# Mutating a minibinder against a DUF1540 domain-containing protein

Target, a DUF1540 domain-containing protein: MTKLDCNVTSCLHNSDNYCCKSAIIVEGSQAKDSYDTCCGSFDENKDGSFRNLFKTPESRLEVDCEAVNCVYNEDRHCSAEHIGIAGDGASTAEHTECSTFKTR

Starting binder: GPPGKLSGKFRAIRAANEAKIDEFVALSKQLEDLYEYFKAAGSSMYETAMRMGRQLFRLFHNDNYDEAISLLKEYLKFLKAQ

Computed backbone of the complex, before any changes:
Amino acid sequence: MTKLDCNVTSCLHNSDNYCCKSAIIVEGSQAKDSYDTCCGSFDENKDGSFRNLFKTPESRLEVDCEAVNCVYNEDRHCSAEHIGIAGDGASTAEHTECSTFKTR
Amino acid sequence: GPPGKLSGKFRAIRAANEAKIDEFVALSKQLEDLYEYFKAAGSSMYETAMRMGRQLFRLFHNDNYDEAISLLKEYLKFLKAQ
């Protein structure tokens, strides 16, 4: 399991820069840098309408990852101890990225 | 991330769930209102609403939309009878 910091506060699943999901998927099978990746588990909090009052944030979660060129990718799973998901103000998953991505 | 390649299939999957997400979000406002009402009234029912909310939100955040919505409707019926 991997520790996650996520600044994508426009996501329904975000709580105090943690994620309320127990597993996420990072997309970007052809990625050569962080920009080529995204969080495929992103869901937009349209106009902030979801308050997420009964928060269930996870400090560690499973990270599946399609970015096979990343040094942390082991059989489409993330082996990093800590990753960041970036994309403050994102309205779509494509506006997010894995900021920890590092090409081999 | 790069648009186009993965986003087509990804967008279709997200769109299929959008109606369920919107329904849960709308119904969850009623639960949050009941929680705040019970808390302001000093009713011990706010703790029950909080426990229900944590269970429901865990289901929702992990893509168990149908179960989360069904249980939320049941919980709202119960809480409104209190």
């Amino acid at each position: 399991m991997t520790k996650l910091d996520c600044n994508v506060t426009s996501c329904l699943h975000n709580s105090d820069n943690y994620c309320c999901k127990s597993a996420i998927i990072v997309e970007g099978s052809q990625a050569k840098d962080s920009y080529d990746t995204c969080c495929g588990s992103f869901d937009e909090n349209k106009d902030g309408s979801f308050r997420n009052l009964f928060k269930t944030p996870e400090s560690r979660l499973e990270v599946d990852c399609e970015a096979v060129n990343c040094v942390y990718n082991e059989d489409r799973h993330c082996s990093a101890e800590h990753i960041g998901i970036a994309g403050d103000g994102a309205s779509t998953a494509e506006h997010t990225e894995c900021s920890t991505f590092k090409t081999r | 991330g790069p648009p186009g390649k993965l986003s087509g299939k990804f967008r279709a999957i997200r769109a299929a769930n959008e109606a369920k997400i919107d329904e849960f979000v709308a119904l969850s406002k009623q639960l949050e209102d009941l929680y705040e009402y019970f808390k302001a009234a000093g009713s011990s029912m706010y703790e029950t609403a909080m426990r229900m909310g944590r269970q429901l939100f865990r289901l929702f955040h992990n893509d168990n939309y149908d179960e989360a919505i069904s249980l939320l409707k049941e919980y709202l019926k119960f809480l409104k009878a209190q």

All structures and binding outcomes here were predicted by a computer model, and none was measured.

## Leucine for Phe57

With leucine in place of the binder's Phe57, computed binding went down. From helix 2, the phenylalanine had rested against the target's Phe50, Asn52, Leu53 and Phe54. Leucine no longer reached Leu53, which suggests that this largely hydrophobic patch needed the broader ring.

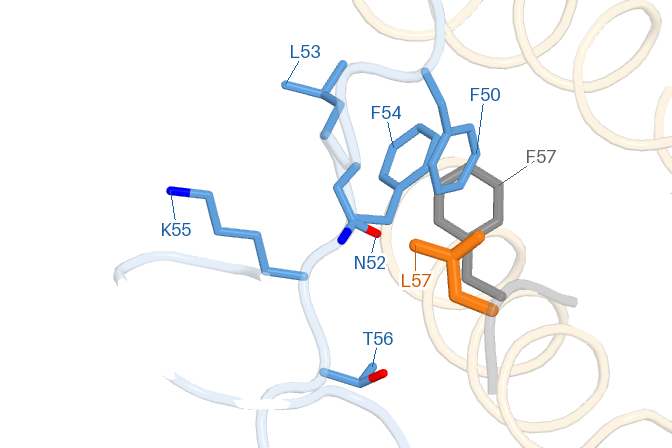
Leucine (orange) in place of Phe57 (gray), with target residues including Phe50, Leu53 and Phe54 in blue. Throughout, dashed lines are the polar contacts of just the one model drawn; a bond that most other predictions lack is treated as absent in the text.

## Leucine for His61

Leucine in place of His61 ranked far worse than the starting design. The histidine, also on helix 2, had hydrogen-bonded to the target's His13 and Asn52 while touching Leu12 and Phe50. Leucine lost these interactions, though it still lay against His13 and Cys20. A purely nonpolar side chain probably left the site's polar groups unsatisfied.

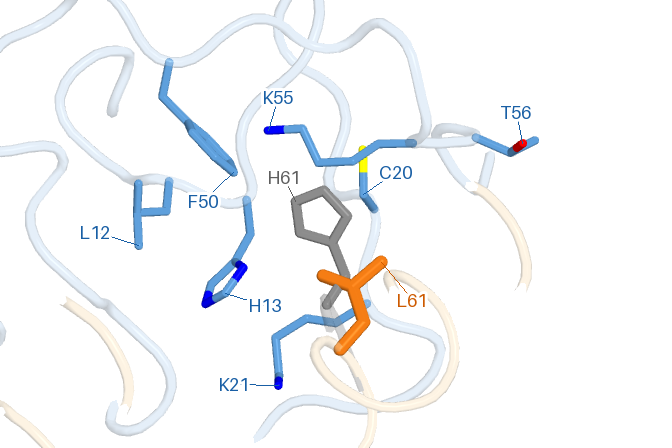
Leucine in place of His61, near target Leu12, His13, Cys20 and Phe50.

## Tryptophan for Phe57, tyrosine for His61

Tryptophan in place of Phe57, with tyrosine in place of His61, was predicted to diminish binding greatly. Tryptophan lost the target's Leu53, while tyrosine kept the hydrogen bond to Asn52 but gave up Leu12, His13 and Phe50. The larger rings may have fitted poorly, although their effects could not be separated.

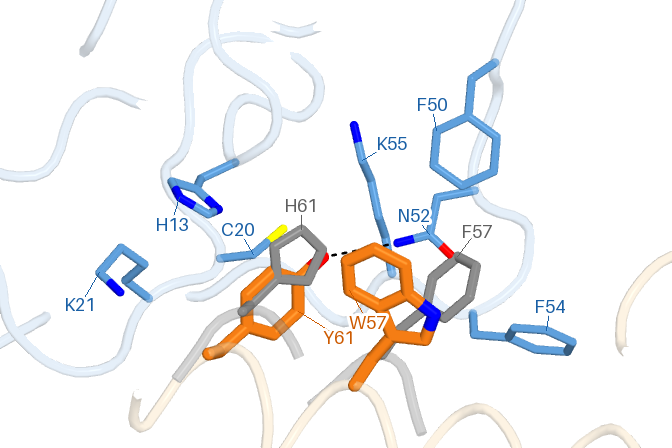
Tryptophan and tyrosine in place of Phe57 and His61, with target His13, Phe50, Asn52 and Phe54.

## Tyrosine for Glu36, glycine for Arg54

Tyrosine in place of Glu36 and glycine in place of Arg54 left computed binding about level. Position 36 traded a salt bridge with the target's Arg51 for packing against Leu53. The binder's Arg54 had only grazed the target, so there was perhaps little to lose there.

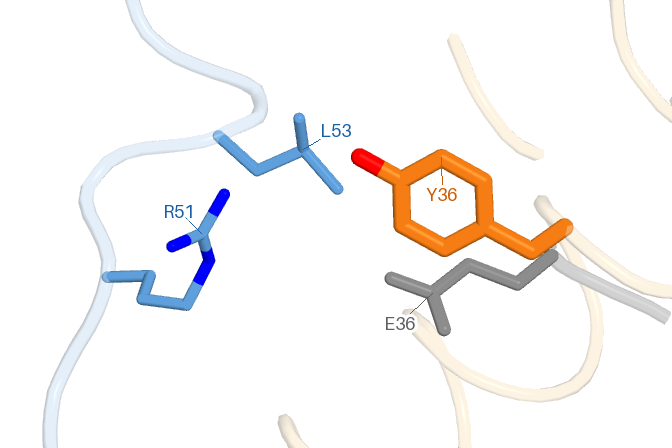
Tyrosine in place of Glu36, beside target Arg51 and Leu53.

## Methionine for Glu18

Methionine in place of Glu18 made no real difference to the ranking. It removed a salt bridge from helix 1 to the target's Lys46. The binder's Asp22 also paired with that lysine, which may have cushioned the loss.

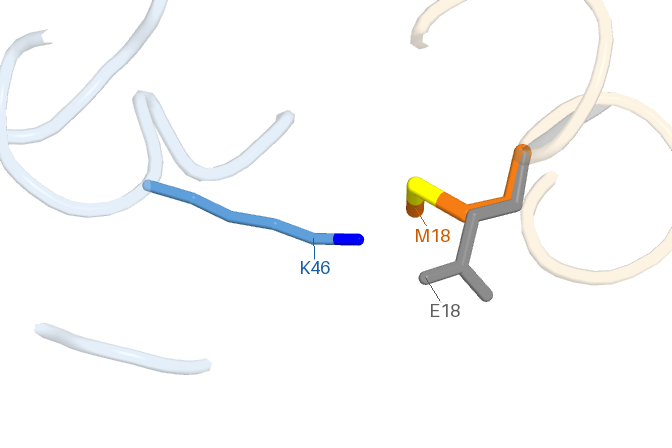
Methionine in place of Glu18, beside target Lys46.

## Lysine for Arg58

The design with lysine in place of Arg58 ranked about the same, so the starting sequence remained the running best. Arginine had leaned on the target's Thr56, whereas lysine formed a salt bridge with its Glu58, apparently an even exchange.

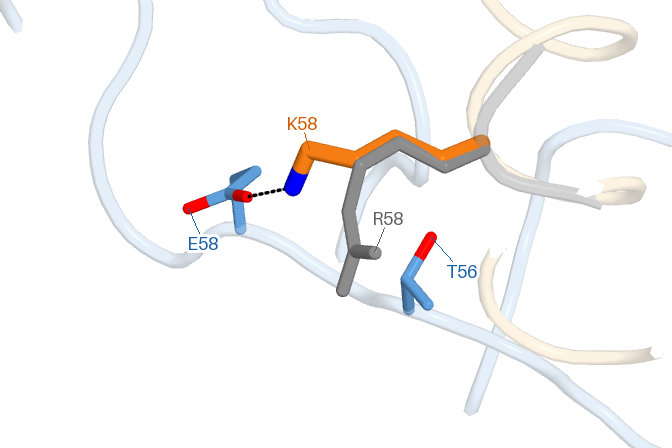
Lysine in place of Arg58, with target Thr56 and Glu58.

## Methionine for Phe10

Methionine in place of Phe10 was predicted to boost binding, and this design became the running best. The rigid ring on helix 1 had only brushed the target's Glu27 and Gly40. Methionine settled against Ile25 and Gly40, plausibly because a flexible chain could follow the surface. In the binder's opening loop, Lys5 also took over from Gly1 in hydrogen-bonding to the backbone of target Tyr35 and Thr37. That shift had accompanied leucine at 61 too, so it was no sure sign of improvement.

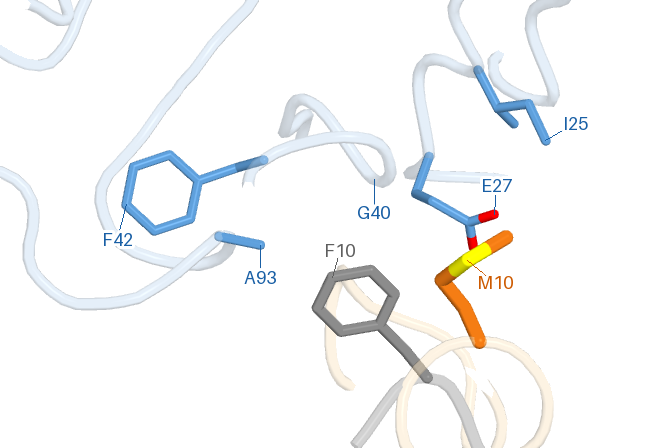
Methionine in place of Phe10, near target Ile25, Glu27 and Gly40.

## Lysine for Arg54

Added to the Met10 design, lysine in place of Arg54 left computed binding essentially unchanged and was not kept. Both positive side chains merely skimmed the target around Phe54 and Thr56.

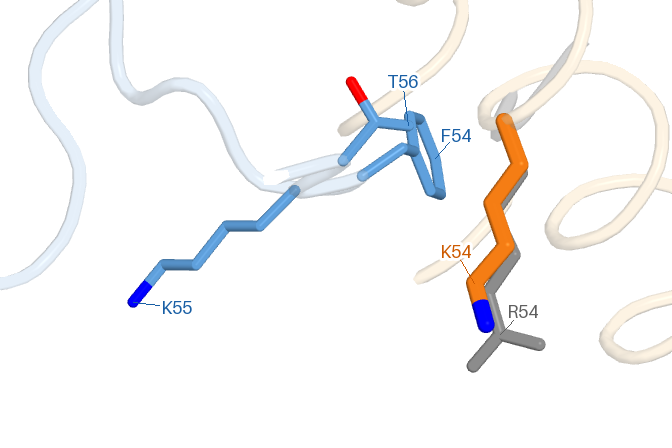
Lysine in place of Arg54, with target Phe54, Lys55 and Thr56.

## Isoleucine for Pro3, glutamate for Leu6

Isoleucine in place of Pro3 and glutamate in place of Leu6 roughly tied with the running best, and neither was retained. Isoleucine made only glancing contact with the target's Asp36. Glutamate gave up leucine's packing against target Glu27, Cys38, Ala93 and Glu94, but its backbone hydrogen-bonded to Glu94. The contacts did not clearly explain why losing that packing cost so little.

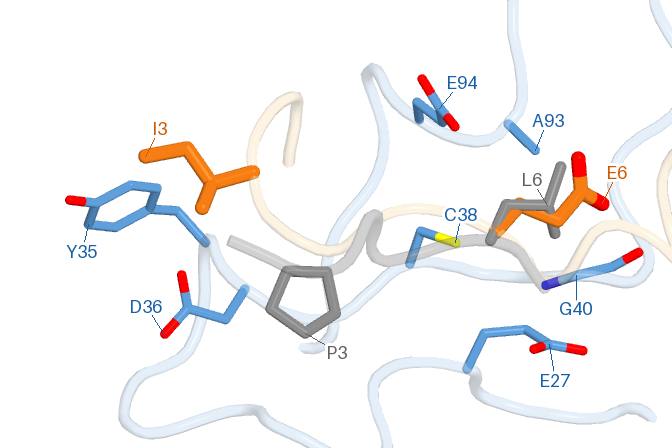
Isoleucine and glutamate in place of Pro3 and Leu6, near target Glu27, Asp36, Cys38 and Glu94.

## Lysine for Arg14

Computed binding went up with lysine in place of Arg14, which joined Met10 in the running best. Lysine preserved the salt bridge to the target's Asp43 and the hydrogen bonds to the backbone of Gly40 and Phe42, while shedding the packing against Phe42. Its compact charged tip may have suited this cluster of oxygens better. The backbone of the binder's Gly4 also gained a hydrogen bond to target Glu94.

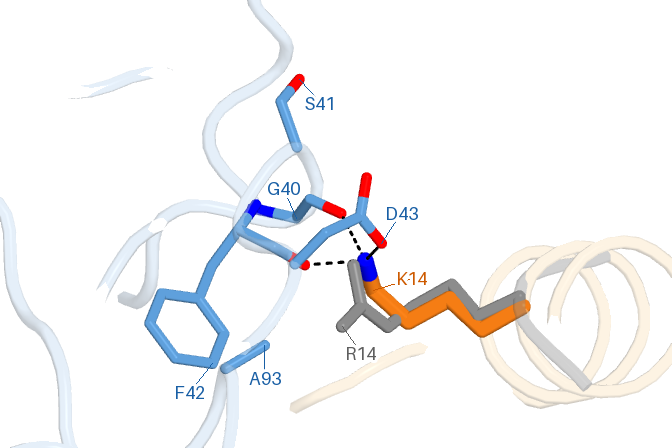
Lysine in place of Arg14, with target Gly40, Phe42 and Asp43.

## Lysine for Arg54, glutamate for Asp63

Lysine in place of Arg54, together with glutamate in place of Asp63, made the design more likely to bind, by the model. Both mutations were carried forward. Lys54 now pressed against the target's Phe54 and hydrogen-bonded to the backbone of its Lys55. Glu63 kept the salt bridge to target Lys21 without aspartate's close approach to the negative Asp43, probably easing repulsion. Lys54 alone had been neutral in an earlier design, but Glu63 was never tried alone, so the credit belonged to the pair.

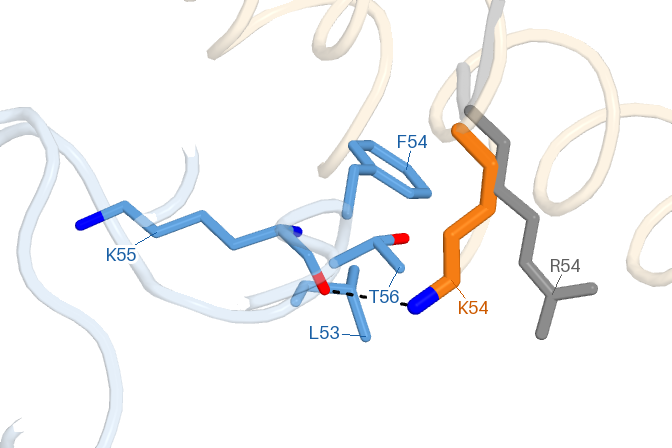
Lysine in place of Arg54, beside target Leu53, Phe54, Lys55 and Thr56.

## Phenylalanine for Leu31, arginine for Glu63

Phenylalanine in place of Leu31 and arginine in place of Glu63 ranked worse than the new running best. Position 31 touched the target's Phe54 either way. Arginine, however, replaced the salt bridge to target Lys21 with two positive charges close together, the likelier cause of the decline.

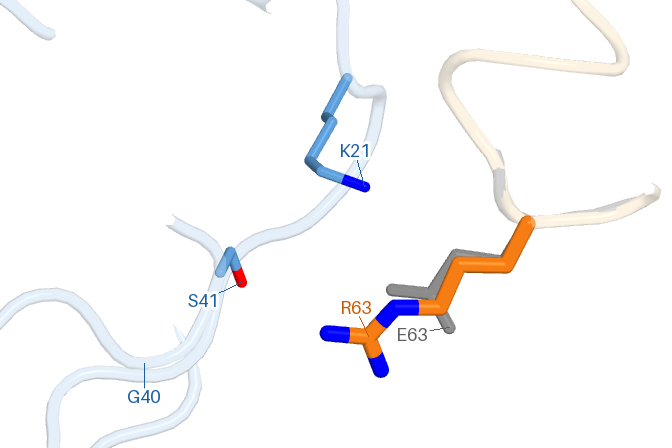
Arginine in place of Glu63, near target Lys21, Gly40 and Ser41.

## Threonine for Glu18, lysine for Glu63

With threonine in place of Glu18 and lysine in place of Glu63, computed binding went down sharply. Their salt bridges to the target's Lys46 and Lys21 both disappeared. Since methionine had been tolerated at 18, the charge reversal at 63 was the stronger suspect, though threonine, a poor helix former, may have contributed.

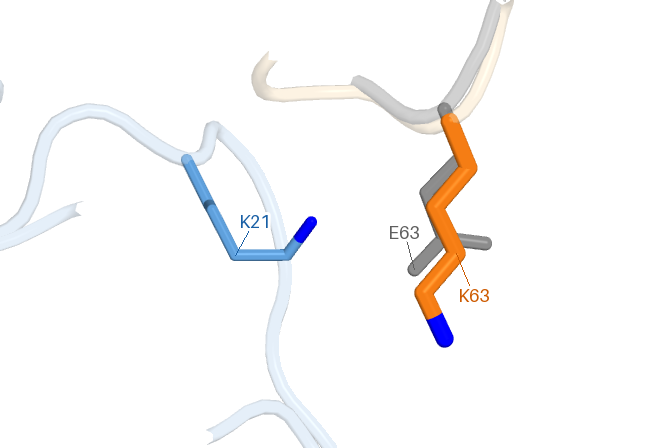
Lysine in place of Glu63, beside target Lys21.

## Leucine for Phe57

On the running best, leucine in place of Phe57 made binding far less likely, by the model. Leucine still reached the target's Phe50, Phe54 and Lys55, and added Asn52. However, the binder's Lys54 lost its hydrogen bond to target Lys55, and His61 lost its packing there. The ring may therefore have helped to position its neighbours.

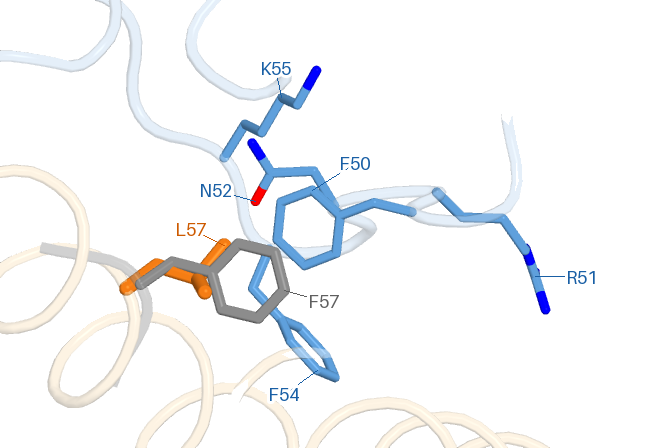
Leucine in place of Phe57, with target Phe50, Asn52, Phe54 and Lys55.

## Glutamine for Glu36, tryptophan for Phe60

Glutamine in place of Glu36 and tryptophan in place of Phe60 ranked far worse. Position 36 hardly met the target before or after. At 60, tryptophan kept target Leu12 but exchanged Phe50 for His13, and the binder's Phe24 and Tyr35 lost target Phe50 and Phe54, respectively. The bulkier ring probably disturbed the hydrophobic centre of the interface.

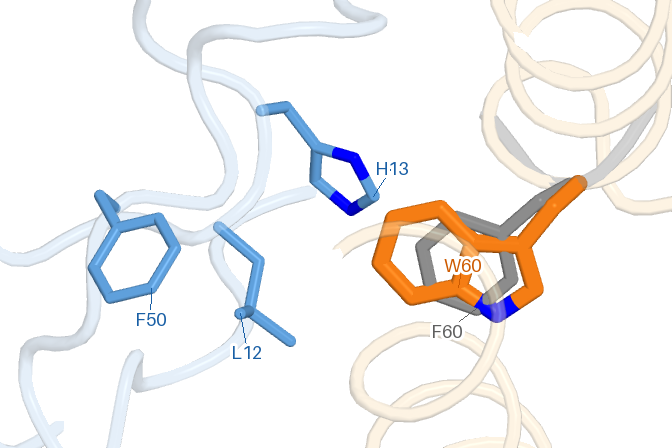
Tryptophan in place of Phe60, near target Leu12, His13 and Phe50.

## Serine for Phe24, tryptophan for Lys54

A large drop in computed binding came with serine in place of Phe24 and tryptophan in place of Lys54. The small, polar serine lost hold of the target's Phe50. Tryptophan stayed against target Phe54 but lacked lysine's hydrogen bond to the Lys55 backbone. Either loss, or both, could have been responsible.

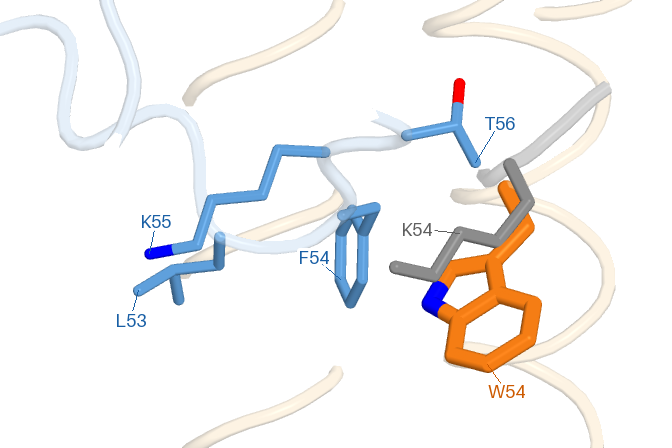
Tryptophan in place of Lys54, with target Leu53, Phe54 and Lys55.

## What the target wanted from a binder

The best design overall: GPPGKLSGKMRAIKAANEAKIDEFVALSKQLEDLYEYFKAAGSSMYETAMRMGKQLFRLFHNENYDEAISLLKEYLKFLKAQ

It carried Met10, Lys14, Lys54 and Glu63, ranked far better than the start, and had a confidently predicted interface.

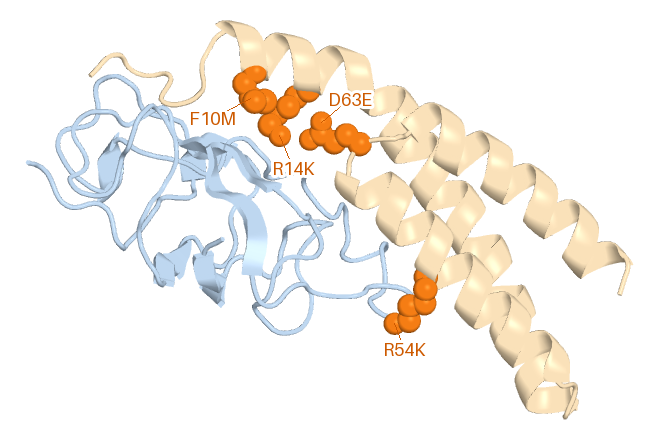
The final complex, with the target pale blue, the binder pale orange and the mutated side chains as orange spheres.

The predictions favored hydrophobic cover for the target's Phe50, Leu53 and Phe54, supplied by the binder's Phe24, Val25, Leu31, Tyr35, Met50, Phe57 and Phe60. They preferred phenylalanine to leucine at 57, and at 61 a histidine that could both pack and hydrogen-bond against target His13.

Around that centre, they favored flexible methionine at 10 and lysine at 14, facing the target's Asp43 and nearby backbone oxygens. Lysine at 54 was favored together with glutamate at 63, opposite target Lys21. Binder positions 3, 6, 18, 36 and 58 each tolerated at least one replacement.

The predictions also argued against a positive charge at 63, larger rings at 57, 60 and 61, serine at 24 and tryptophan at 54, although each of these warnings came from mutations made in pairs.